Interviewer: The target is a chorismate mutase domain-containing protein from unclassified Candidatus Omnitrophota.

Its sequence is: MTTQIQLKWESQSLEKFNTVIRKIPLFHREIAKQVVTKKAALNAQARGSDTVEEPDIVRAFFSEVPKAFYSLMIRLLDEVKFNYREHEPK

The starting antibody Fv is: VH: QVQLQQSGPRLVRPSQTLSLTCAISGDSVNKIGITWSWIRQSPSRGLEWLGRTYYVSKWNNDYAVSVKSRITVNPDTSRNQFTLQLNSVTPEDTALYYCARFVYSEGALDIWGQGTLVTVSS VL: QSALTQPASVSGSPGQSITISCTGTSSVTGNGAAVSWYQQHPDKAPKVLLYEVSNRASGVSSRFSGSKSGNTASLTISGLQAEDQADYHCSSFTNGKSMVFGGGTKLTVL

A model of the two together, with the target as the first chain:
């Protein structure tokens, strides 16, 4: 039995998320979209929310995206004005 | 331990369909973050990525432009395998064919099948 | 011709270091590109050595290292040994939904 998690997304954050996804190279885009979407929902649930918000998304990008893409990802997060600095891995 | 076992005919006539199977043990064909690829190798072209199948929300396929009009890669969850079909083959399709596992988090093909030499000849 | 350019052959003596280059366009090997390297002995399937430019796959000797500068990725093998004699392939991704490989480099250990 498979359980799917379906949460609401804060509208501005969803628009920014979709903009970032559209700029990911095509070979990785569908996989990246799915793995980040799933983790963002889990992050929101972990803080007791029914709504995915900006921090959930940013943390998901840092946890699910391969290290080789971090410089591209940080540039894209910055372009959409996601606050990424406190979530950046050390 | 993940292993990929290939099977299929080794001689195919021109204009026919080349069909190969890759059976997976130790992993699942629908595992998120994994894609399943076919690659071929010939002396004249070296290693050539042909296409992949993978599951994220739905089944997805991507194919190399050079073969896109003739190729199909199909998953089979019940048998835990995936197949290559290449239609309308010519002698230029003669090659050593590999299936391989692509791991998204690494960006690499980390497990390869044993290889199947397919000859296309009259 | 391959979208990734490698020298056709390289040779070295036991104990020496050698470097194999892999060059593509900025979209293929430039900033942010995840270049991988594969070793292939005769009659064997390729085996991944490095991924994401410089990360060694499980069980791969620290004699193998990788780097990238501009549009050129490099595989360096230090302390050459006879068993390093093999073909070496680099790979990356295109702007399309494709993987690409270099033409391969035959390493001879003399």
């Amino acid at each position: 039995m498979t359980t799917q998690i379906q949460l609401k997304w804060e509208s501005q954050s969803l628009e920014k998320f979709n903009t970032v996804i559209r700029k990911i190279p095509l070979f990785h885009r569908e996989i990246a979209k799915q793995v980040v979407t799933k983790k963002a929902a889990l992050n929101a649930q972990a803080r007791g929310s029914d709504t995915v918000e900006e921090p959930d998304i940013v943390r998901a990008f840092f946890s699910e995206v391969p290290k080789a893409f971090y410089s591209l990802m940080i540039r894209l997060l910055d372009e959409v004005k996601f606050n990424y600095r406190e979530h950046e891995p050390k | 331990q993940v292993q990929l076992q290939q099977s299929g005919p080794r001689l195919v006539r021109p204009s026919q369909t080349l069909s190969l199977t890759c059976a997976i043990s130790g992993d699942s064909v629908n595992k998120i973050g994994i894609t399943w690829s076919w690659i071929r190798q010939s002396p004249s072209r070296g290693l050539e990525w042909l296409g992949r199948t993978y599951y994220v929300s739905k089944w997805n396929n991507d194919y190399a432009v050079s073969v896109k009009s003739r190729i199909t890669v199909n998953p089979d969850t019940s048998r835990n395998q995936f197949t290559l079909q290449l239609n309308s083959v010519t002698p230029e399709d003669t090659a050593l064919y590999y299936c391989a596992r692509f791991v998204y988090s690494e960006g690499a093909l980390d497990i390869w099948g044993q290889g199947t030499l397919v000859t296309v000849s009259s | 011709q391959s979208a990734l350019t490698q020298p056709a052959s390289v040779s070295g003596s036991p104990g020496q270091s050698i470097t194999i280059s892999c060059t593509g366009t900025s979209s293929v090997t430039g900033n942010g590109a995840a270049v991988s390297w594969y070793q292939q002995h005769p009659d064997k399937a390729p085996k991944v050595l490095l991924y994401e430019v410089s990360n060694r796959a499980s069980g791969v000797s620290s004699r193998f290292s990788g780097s990238k500068s501009g549009n050129t990725a490099s595989l360096t093998i230090s302390g050459l040994q006879a068993e390093d004699q093999a073909d070496y392939h680099c790979s990356s991704f295109t702007n399309g939904k494709s993987m690409v490989f270099g033409g391969g480099t035959k390493l001879t250990v003399l």

Designer: Every structure here is a computed model, and every outcome is a prediction rather than a measurement.

Interviewer: Numbering each chain sequentially, is the effect of VL N31→G on affinity positive, negative, or null?

Designer: Null, by prediction. Neither asparagine nor glycine at this CDR-L1 position keeps a steady hold on the target, so there seems little to lose. The start remains the working design.

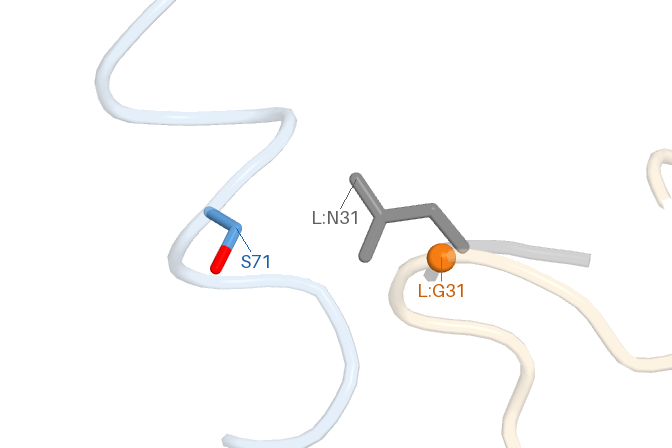
VL N31→G is shown near target S71, with the old side chain gray, the new one orange and the target's residues blue. Each close-up shows one of several predicted models, with close polar atoms joined by dashes; some don't hold up in repeat predictions, and the text doesn't count them.

Interviewer: Would the VH T35→K variant bind more weakly than the working design, or more strongly?

Designer: Much more weakly, the prediction says. This CDR-H1 threonine rests against the target's I31, while the lysine variant cannot be placed with confidence. A long, charged side chain probably fits poorly beside that hydrophobic residue. Threonine stays.

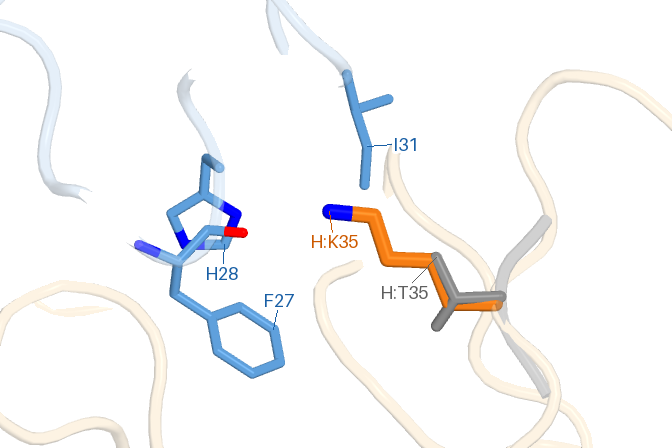
VH T35→K is laid onto the earlier design's pose, beside target F27, H28 and I31.

Interviewer: Does the VH S105→K variant show enhanced affinity?

Designer: Yes, predicted affinity is greatly enhanced. The CDR-H3 serine only grazes the target's P66. Lysine reaches further, hydrogen-bonding to the backbone of target S63 and lying against E64, while neighbouring VH Y104 gains a hydrogen bond to the E64 backbone. Its length, and perhaps its positive charge beside a glutamate, seem to suit this patch. The lysine joins the working design.

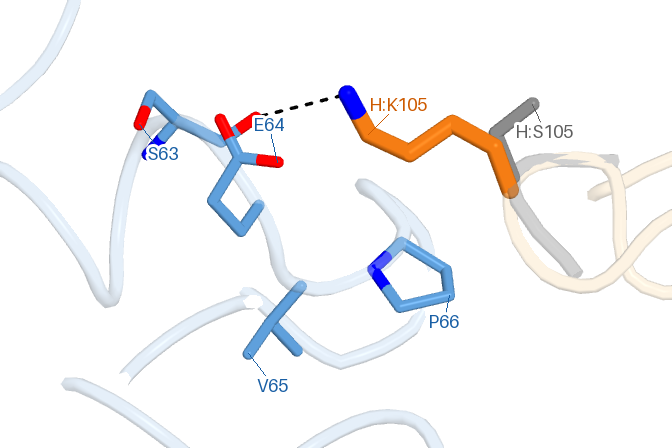
VH S105→K is shown with target S63, E64, V65 and P66.

Interviewer: Tell me whether VH Y54→G affects binding.

Designer: It seems to: modelled binding weakens sharply. The CDR-H2 tyrosine covers the target's E30 and I31, and glycine has no side chain to replace the ring. VH Y104 and VH K105 also lose contacts with target E64, suggesting that the ring helps seat the wider interface. Tyrosine is retained.

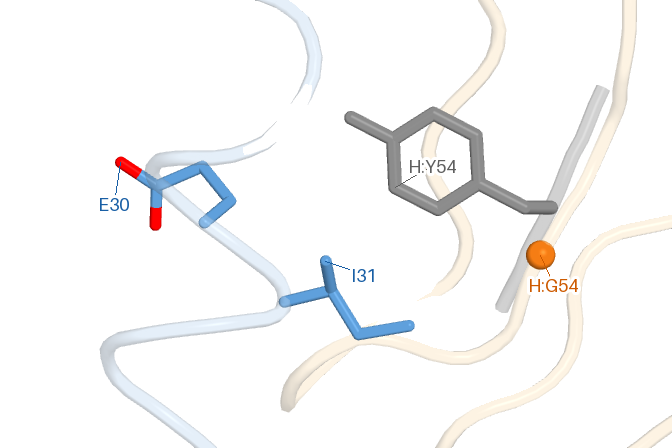
VH Y54→G is shown with target E30 and I31.

Interviewer: Weaker or stronger: the binder with VH Y104→V?

Designer: Far weaker, as predicted from the model. This CDR-H3 tyrosine touches the target's H28, I31, A32, V35 and P66 and hydrogen-bonds to the E64 backbone. With valine, no reliable binding arrangement emerges. Valine is hydrophobic too, but presumably too short to bridge those two stretches of the target, and it has no hydroxyl. The change is dropped.

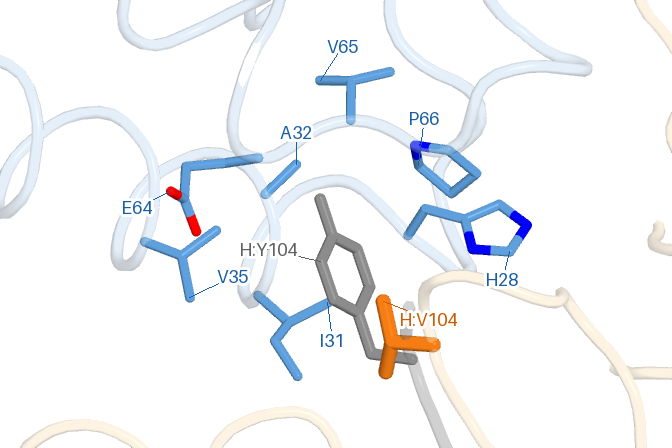
VH Y104→V is shown among target H28, I31, A32, V35, E64 and P66.

Interviewer: Is the combined effect of VL G32→Y, VL N95→F and VL M99→V positive, negative, or null?

Designer: Strongly negative for predicted affinity. The aromatics both add contact: tyrosine in CDR-L1 meets the target's F69, S71 and L72 and hydrogen-bonds to R75, while phenylalanine in CDR-L3 meets P25. But valine gives up methionine's contact with target F27, VH K105 slips off target E64, and VL E52 leaves target A68. Those losses may outweigh the gains, though no single change can be blamed. None is kept.

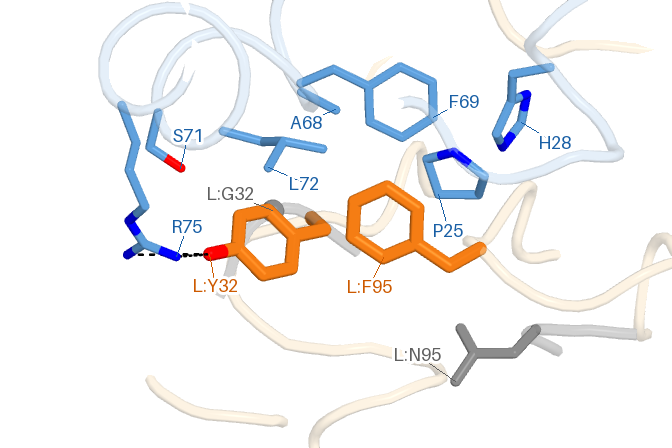
VL G32→Y and VL N95→F are shown with target P25, F69, S71, L72 and R75.

Interviewer: Would a variant with VH R52→L, VH F102→R and VL N31→D bind more weakly or more strongly?

Designer: It is expected to bind far more weakly. In the working design, VH R52 in CDR-H2 and VH F102 in CDR-H3 both press against the target's F27, and the arginine also hydrogen-bonds to its backbone. VL N31 only brushes target S71 and R75. The variant has no dependable placement. Disrupting the surroundings of F27 is a plausible cause, but the changes are not separated. All are discarded.

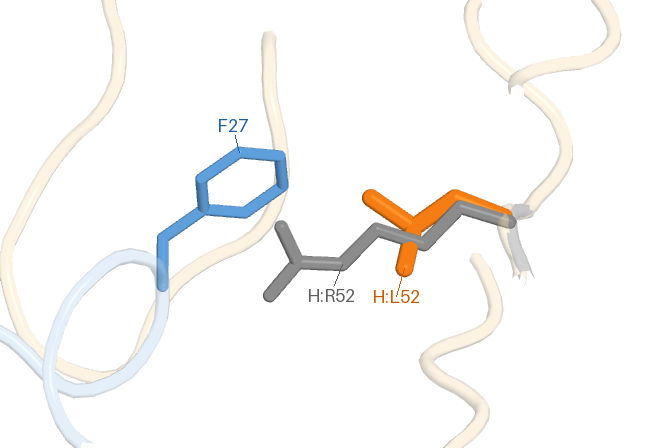
VH R52→L is laid onto the earlier design's pose, beside target F27.

Interviewer: Does VL N95→D enhance affinity over the working design?

Designer: No, computed affinity is comparable. Both side chains merely skim the target's L26 from CDR-L3, so the added charge probably has little to act on. Asparagine stays.

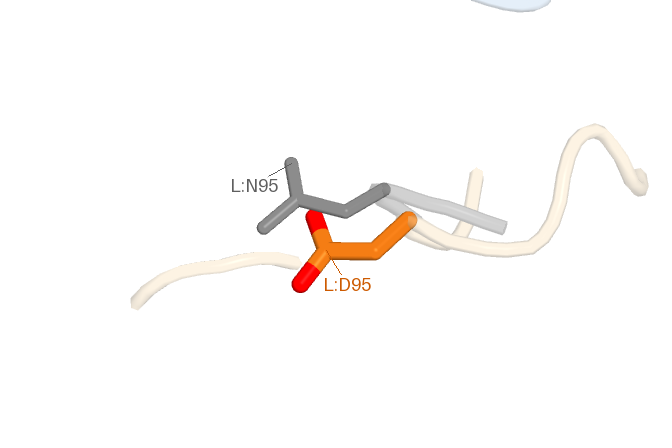
VL N95→D is shown with no target residue close enough to be drawn.

Interviewer: Tell me whether VH G107→T affects binding.

Designer: It seems to: predicted binding improves. The CDR-H3 glycine hardly reaches the target's H28, whereas threonine sits against it. A small side chain apparently fills space that glycine leaves open. Threonine is carried forward.

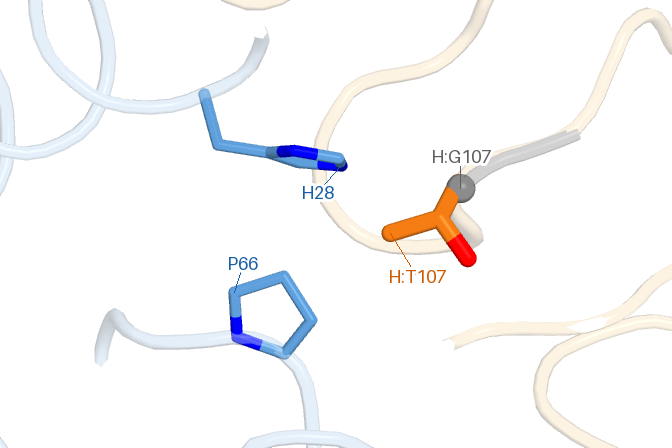
VH G107→T is shown with target H28 and P66.

Interviewer: Weaker or stronger: the binder with VH T35→V, VH R52→G and VH K105→S?

Designer: Much weaker, by prediction. VH T35 now makes only glancing contact with target I31, but the other changes remove the side chains that hydrogen-bond to the target's backbone at F27 and S63. The variant's pose is too uncertain to read. Serine has already fared much worse than lysine at VH 105, so it likely contributes, while the others' share is unknown. The working design stands.

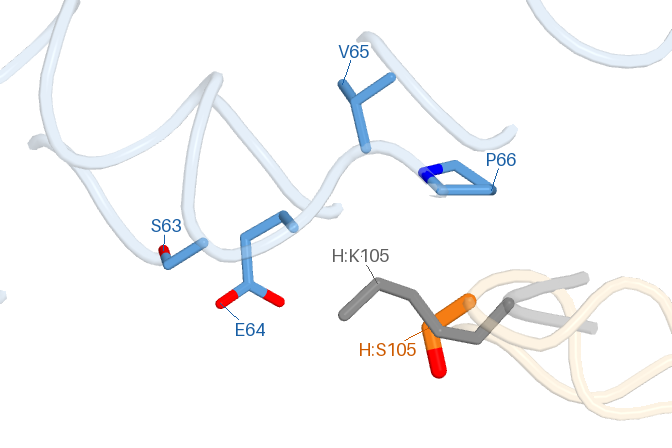
VH K105→S is shown with target S63, E64, V65 and P66.

Interviewer: Is the effect of VH K105→A on affinity positive, negative, or null?

Designer: Negative, in the model. Alanine just grazes target P66, giving up lysine's contacts with S63 and E64, and VH Y104 loses its backbone hydrogen bond. Gains elsewhere, including VH T107 against target F69, apparently do not compensate. Like serine, alanine seems too short for this site. Lysine remains.

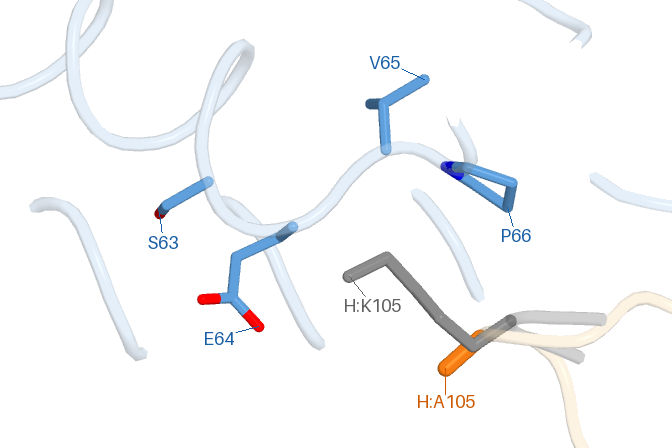
VH K105→A is shown beside the target stretch from S63 to P66.

Interviewer: Would VH S57→K, VL G32→R and VL N95→R together make binding weaker or stronger?

Designer: Probably neither; the predictions are roughly equal. The CDR-H2 lysine loses serine's faint contact with target Q34, VL R32 reaches target L72, and VL R95 only skims target L26, as asparagine does. VH V56 also loses contact with target I31. These look like small trades at the rim, and none is adopted.

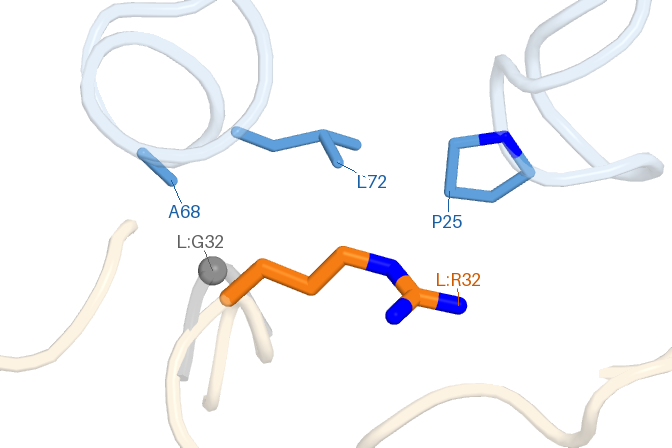
VL G32→R is shown with target P25, A68 and L72.

Interviewer: Does the VL K97→P variant show enhanced affinity?

Designer: Yes, it is predicted to. Both residues lie against the target's L26, and VH I32 loses contact with target Q34, so the contacts do not explain the gain. Proline restricts the backbone and might hold CDR-L3 in a useful shape. It enters the working design.

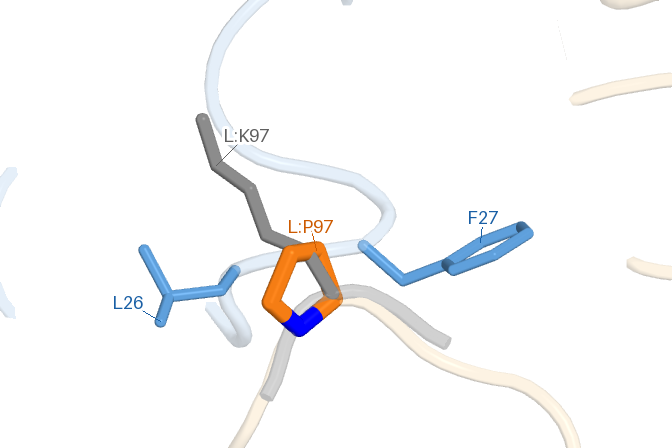
VL K97→P is shown with target L26 and F27.

Interviewer: Tell me whether VH I34→L, VL G32→I and VL M99→L together affect binding.

Designer: They seem to: modelled binding improves. VH 34 in CDR-H1 has no stable target contact before or after, and VL I32 loses glycine's light touch on target A68, F69 and S71. VL L99 meets target F27 just as methionine does. Nearby, VL F93 gains contact with target P25 and F69, so the benefit may come indirectly from how the loops settle. No change can be credited alone, and all three are kept.

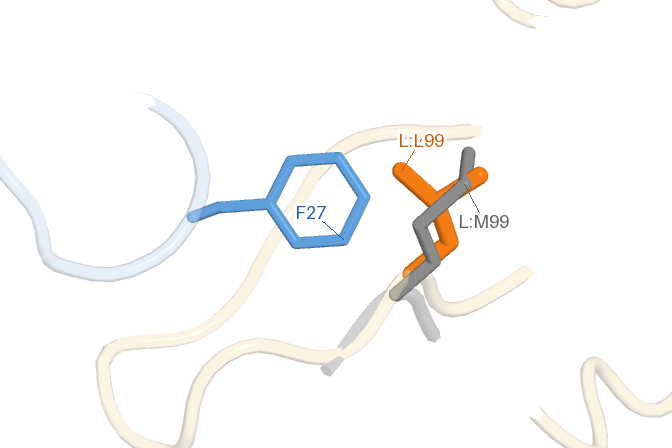
VL M99→L is shown with target F27.

Interviewer: Weaker or stronger: the binder with VH E106→T, VL A34→V and VL L99→M?

Designer: Neither, by prediction. VH 106 in CDR-H3 has no lasting contact either way. Valine in CDR-L1 engages target A68 and F69, where alanine only brushes A68, and methionine preserves the contact with target F27. VH T107 gains target P66 but loses a hydrogen bond to H28, and the VL contacts with target K67 and P25 are reduced. Gains and losses may cancel. The working design is unchanged.

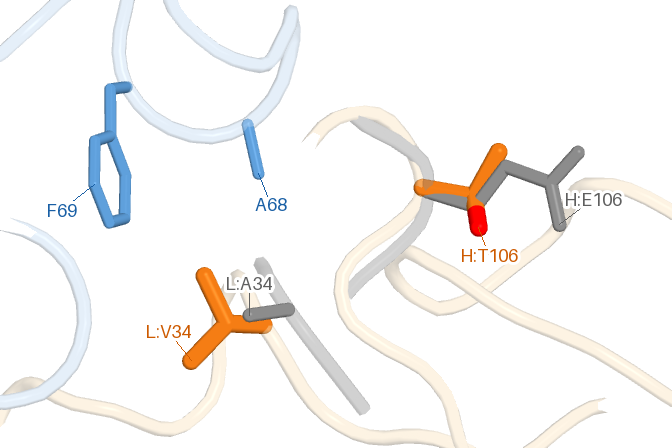
VL A34→V and VH E106→T are shown with target A68 and F69.

Interviewer: Is the effect of VH Y104→W on affinity positive, negative, or null?

Designer: Negative, with a large predicted drop. Tryptophan covers much the same patch and hydrogen-bonds to target H28, but lacks tyrosine's bond to the E64 backbone. Meanwhile VH T107 loses its own bond to H28, VH Y54 leaves target E30, and VH K105 leaves target V65. VH T107 does gain target P66 and F69, yet the larger ring appears to unsettle its neighbours. Together with valine, this suggests that the site favors tyrosine's particular size and hydroxyl. Tyrosine stays.

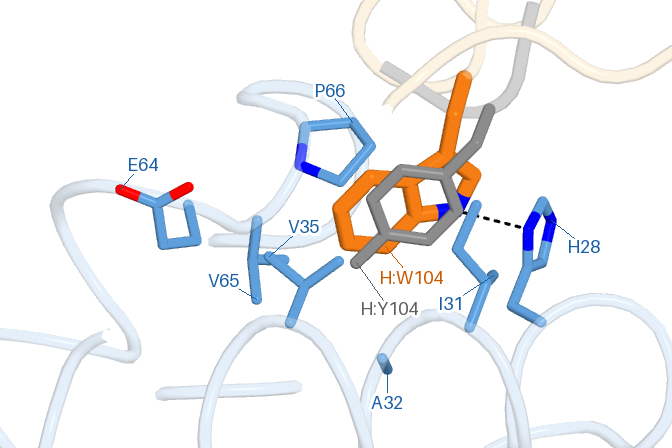
VH Y104→W is shown among target H28, I31, A32, V35, E64, V65 and P66.

Interviewer: Would the VL F93→Y variant bind more weakly or more strongly?

Designer: Probably neither; computed binding is about equal. Either ring in CDR-L3 contacts the target's P25, F27, H28 and F69, and the added hydroxyl finds no hydrogen bond to the target. Phenylalanine is retained.

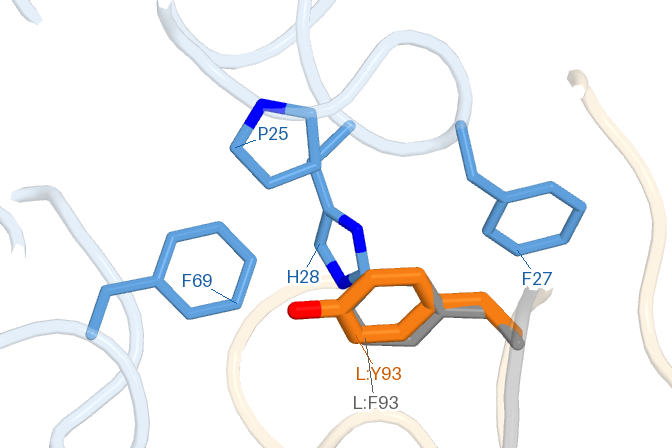
VL F93→Y is shown with target P25, F27, H28 and F69.

Interviewer: Which design ranks best overall?

Designer: The one carrying VH I34→L, S105→K and G107→T with VL G32→I, K97→P and M99→L. It is predicted to bind far better than the start, and its interface is modelled with confidence.

Its sequence is: VH: QVQLQQSGPRLVRPSQTLSLTCAISGDSVNKIGLTWSWIRQSPSRGLEWLGRTYYVSKWNNDYAVSVKSRITVNPDTSRNQFTLQLNSVTPEDTALYYCARFVYKETALDIWGQGTLVTVSS VL: QSALTQPASVSGSPGQSITISCTGTSSVTGNIAAVSWYQQHPDKAPKVLLYEVSNRASGVSSRFSGSKSGNTASLTISGLQAEDQADYHCSSFTNGPSLVFGGGTKLTVL

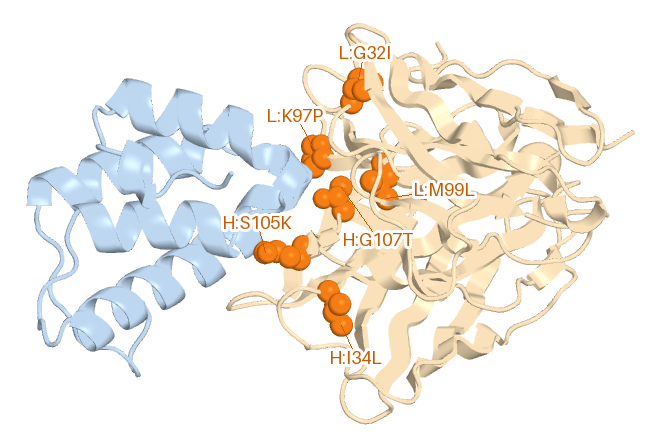
The whole final complex is shown with the target pale blue, the binder pale orange and the side chains that differ from the start as orange spheres.

Interviewer: What does this target want from a binder?

Designer: The predictions favor surrounding the target's F27 with aromatic and hydrophobic side chains: VH W49 and F102, and VL F93, P97 and L99, with tyrosine equally acceptable at VL 93. VH R52 adds a hydrogen bond to that residue's backbone. Further along the target's helix, they favor the ring of VH Y54 over target E30 and I31.

In CDR-H3, they favor tyrosine at VH 104 to bridge that helix and the target's E64 to P66 stretch, a long lysine at VH 105 to reach the target's S63 backbone, and a compact threonine at VH 107 against target H28.

They disfavor lysine at VH 35, stripping the ring from VH 54, valine or tryptophan at VH 104, short side chains at VH 105, and combinations that remove contacts with target F27. Extra charge or bulk at the rim shows no clear predicted benefit, so preserving the central contacts comes first.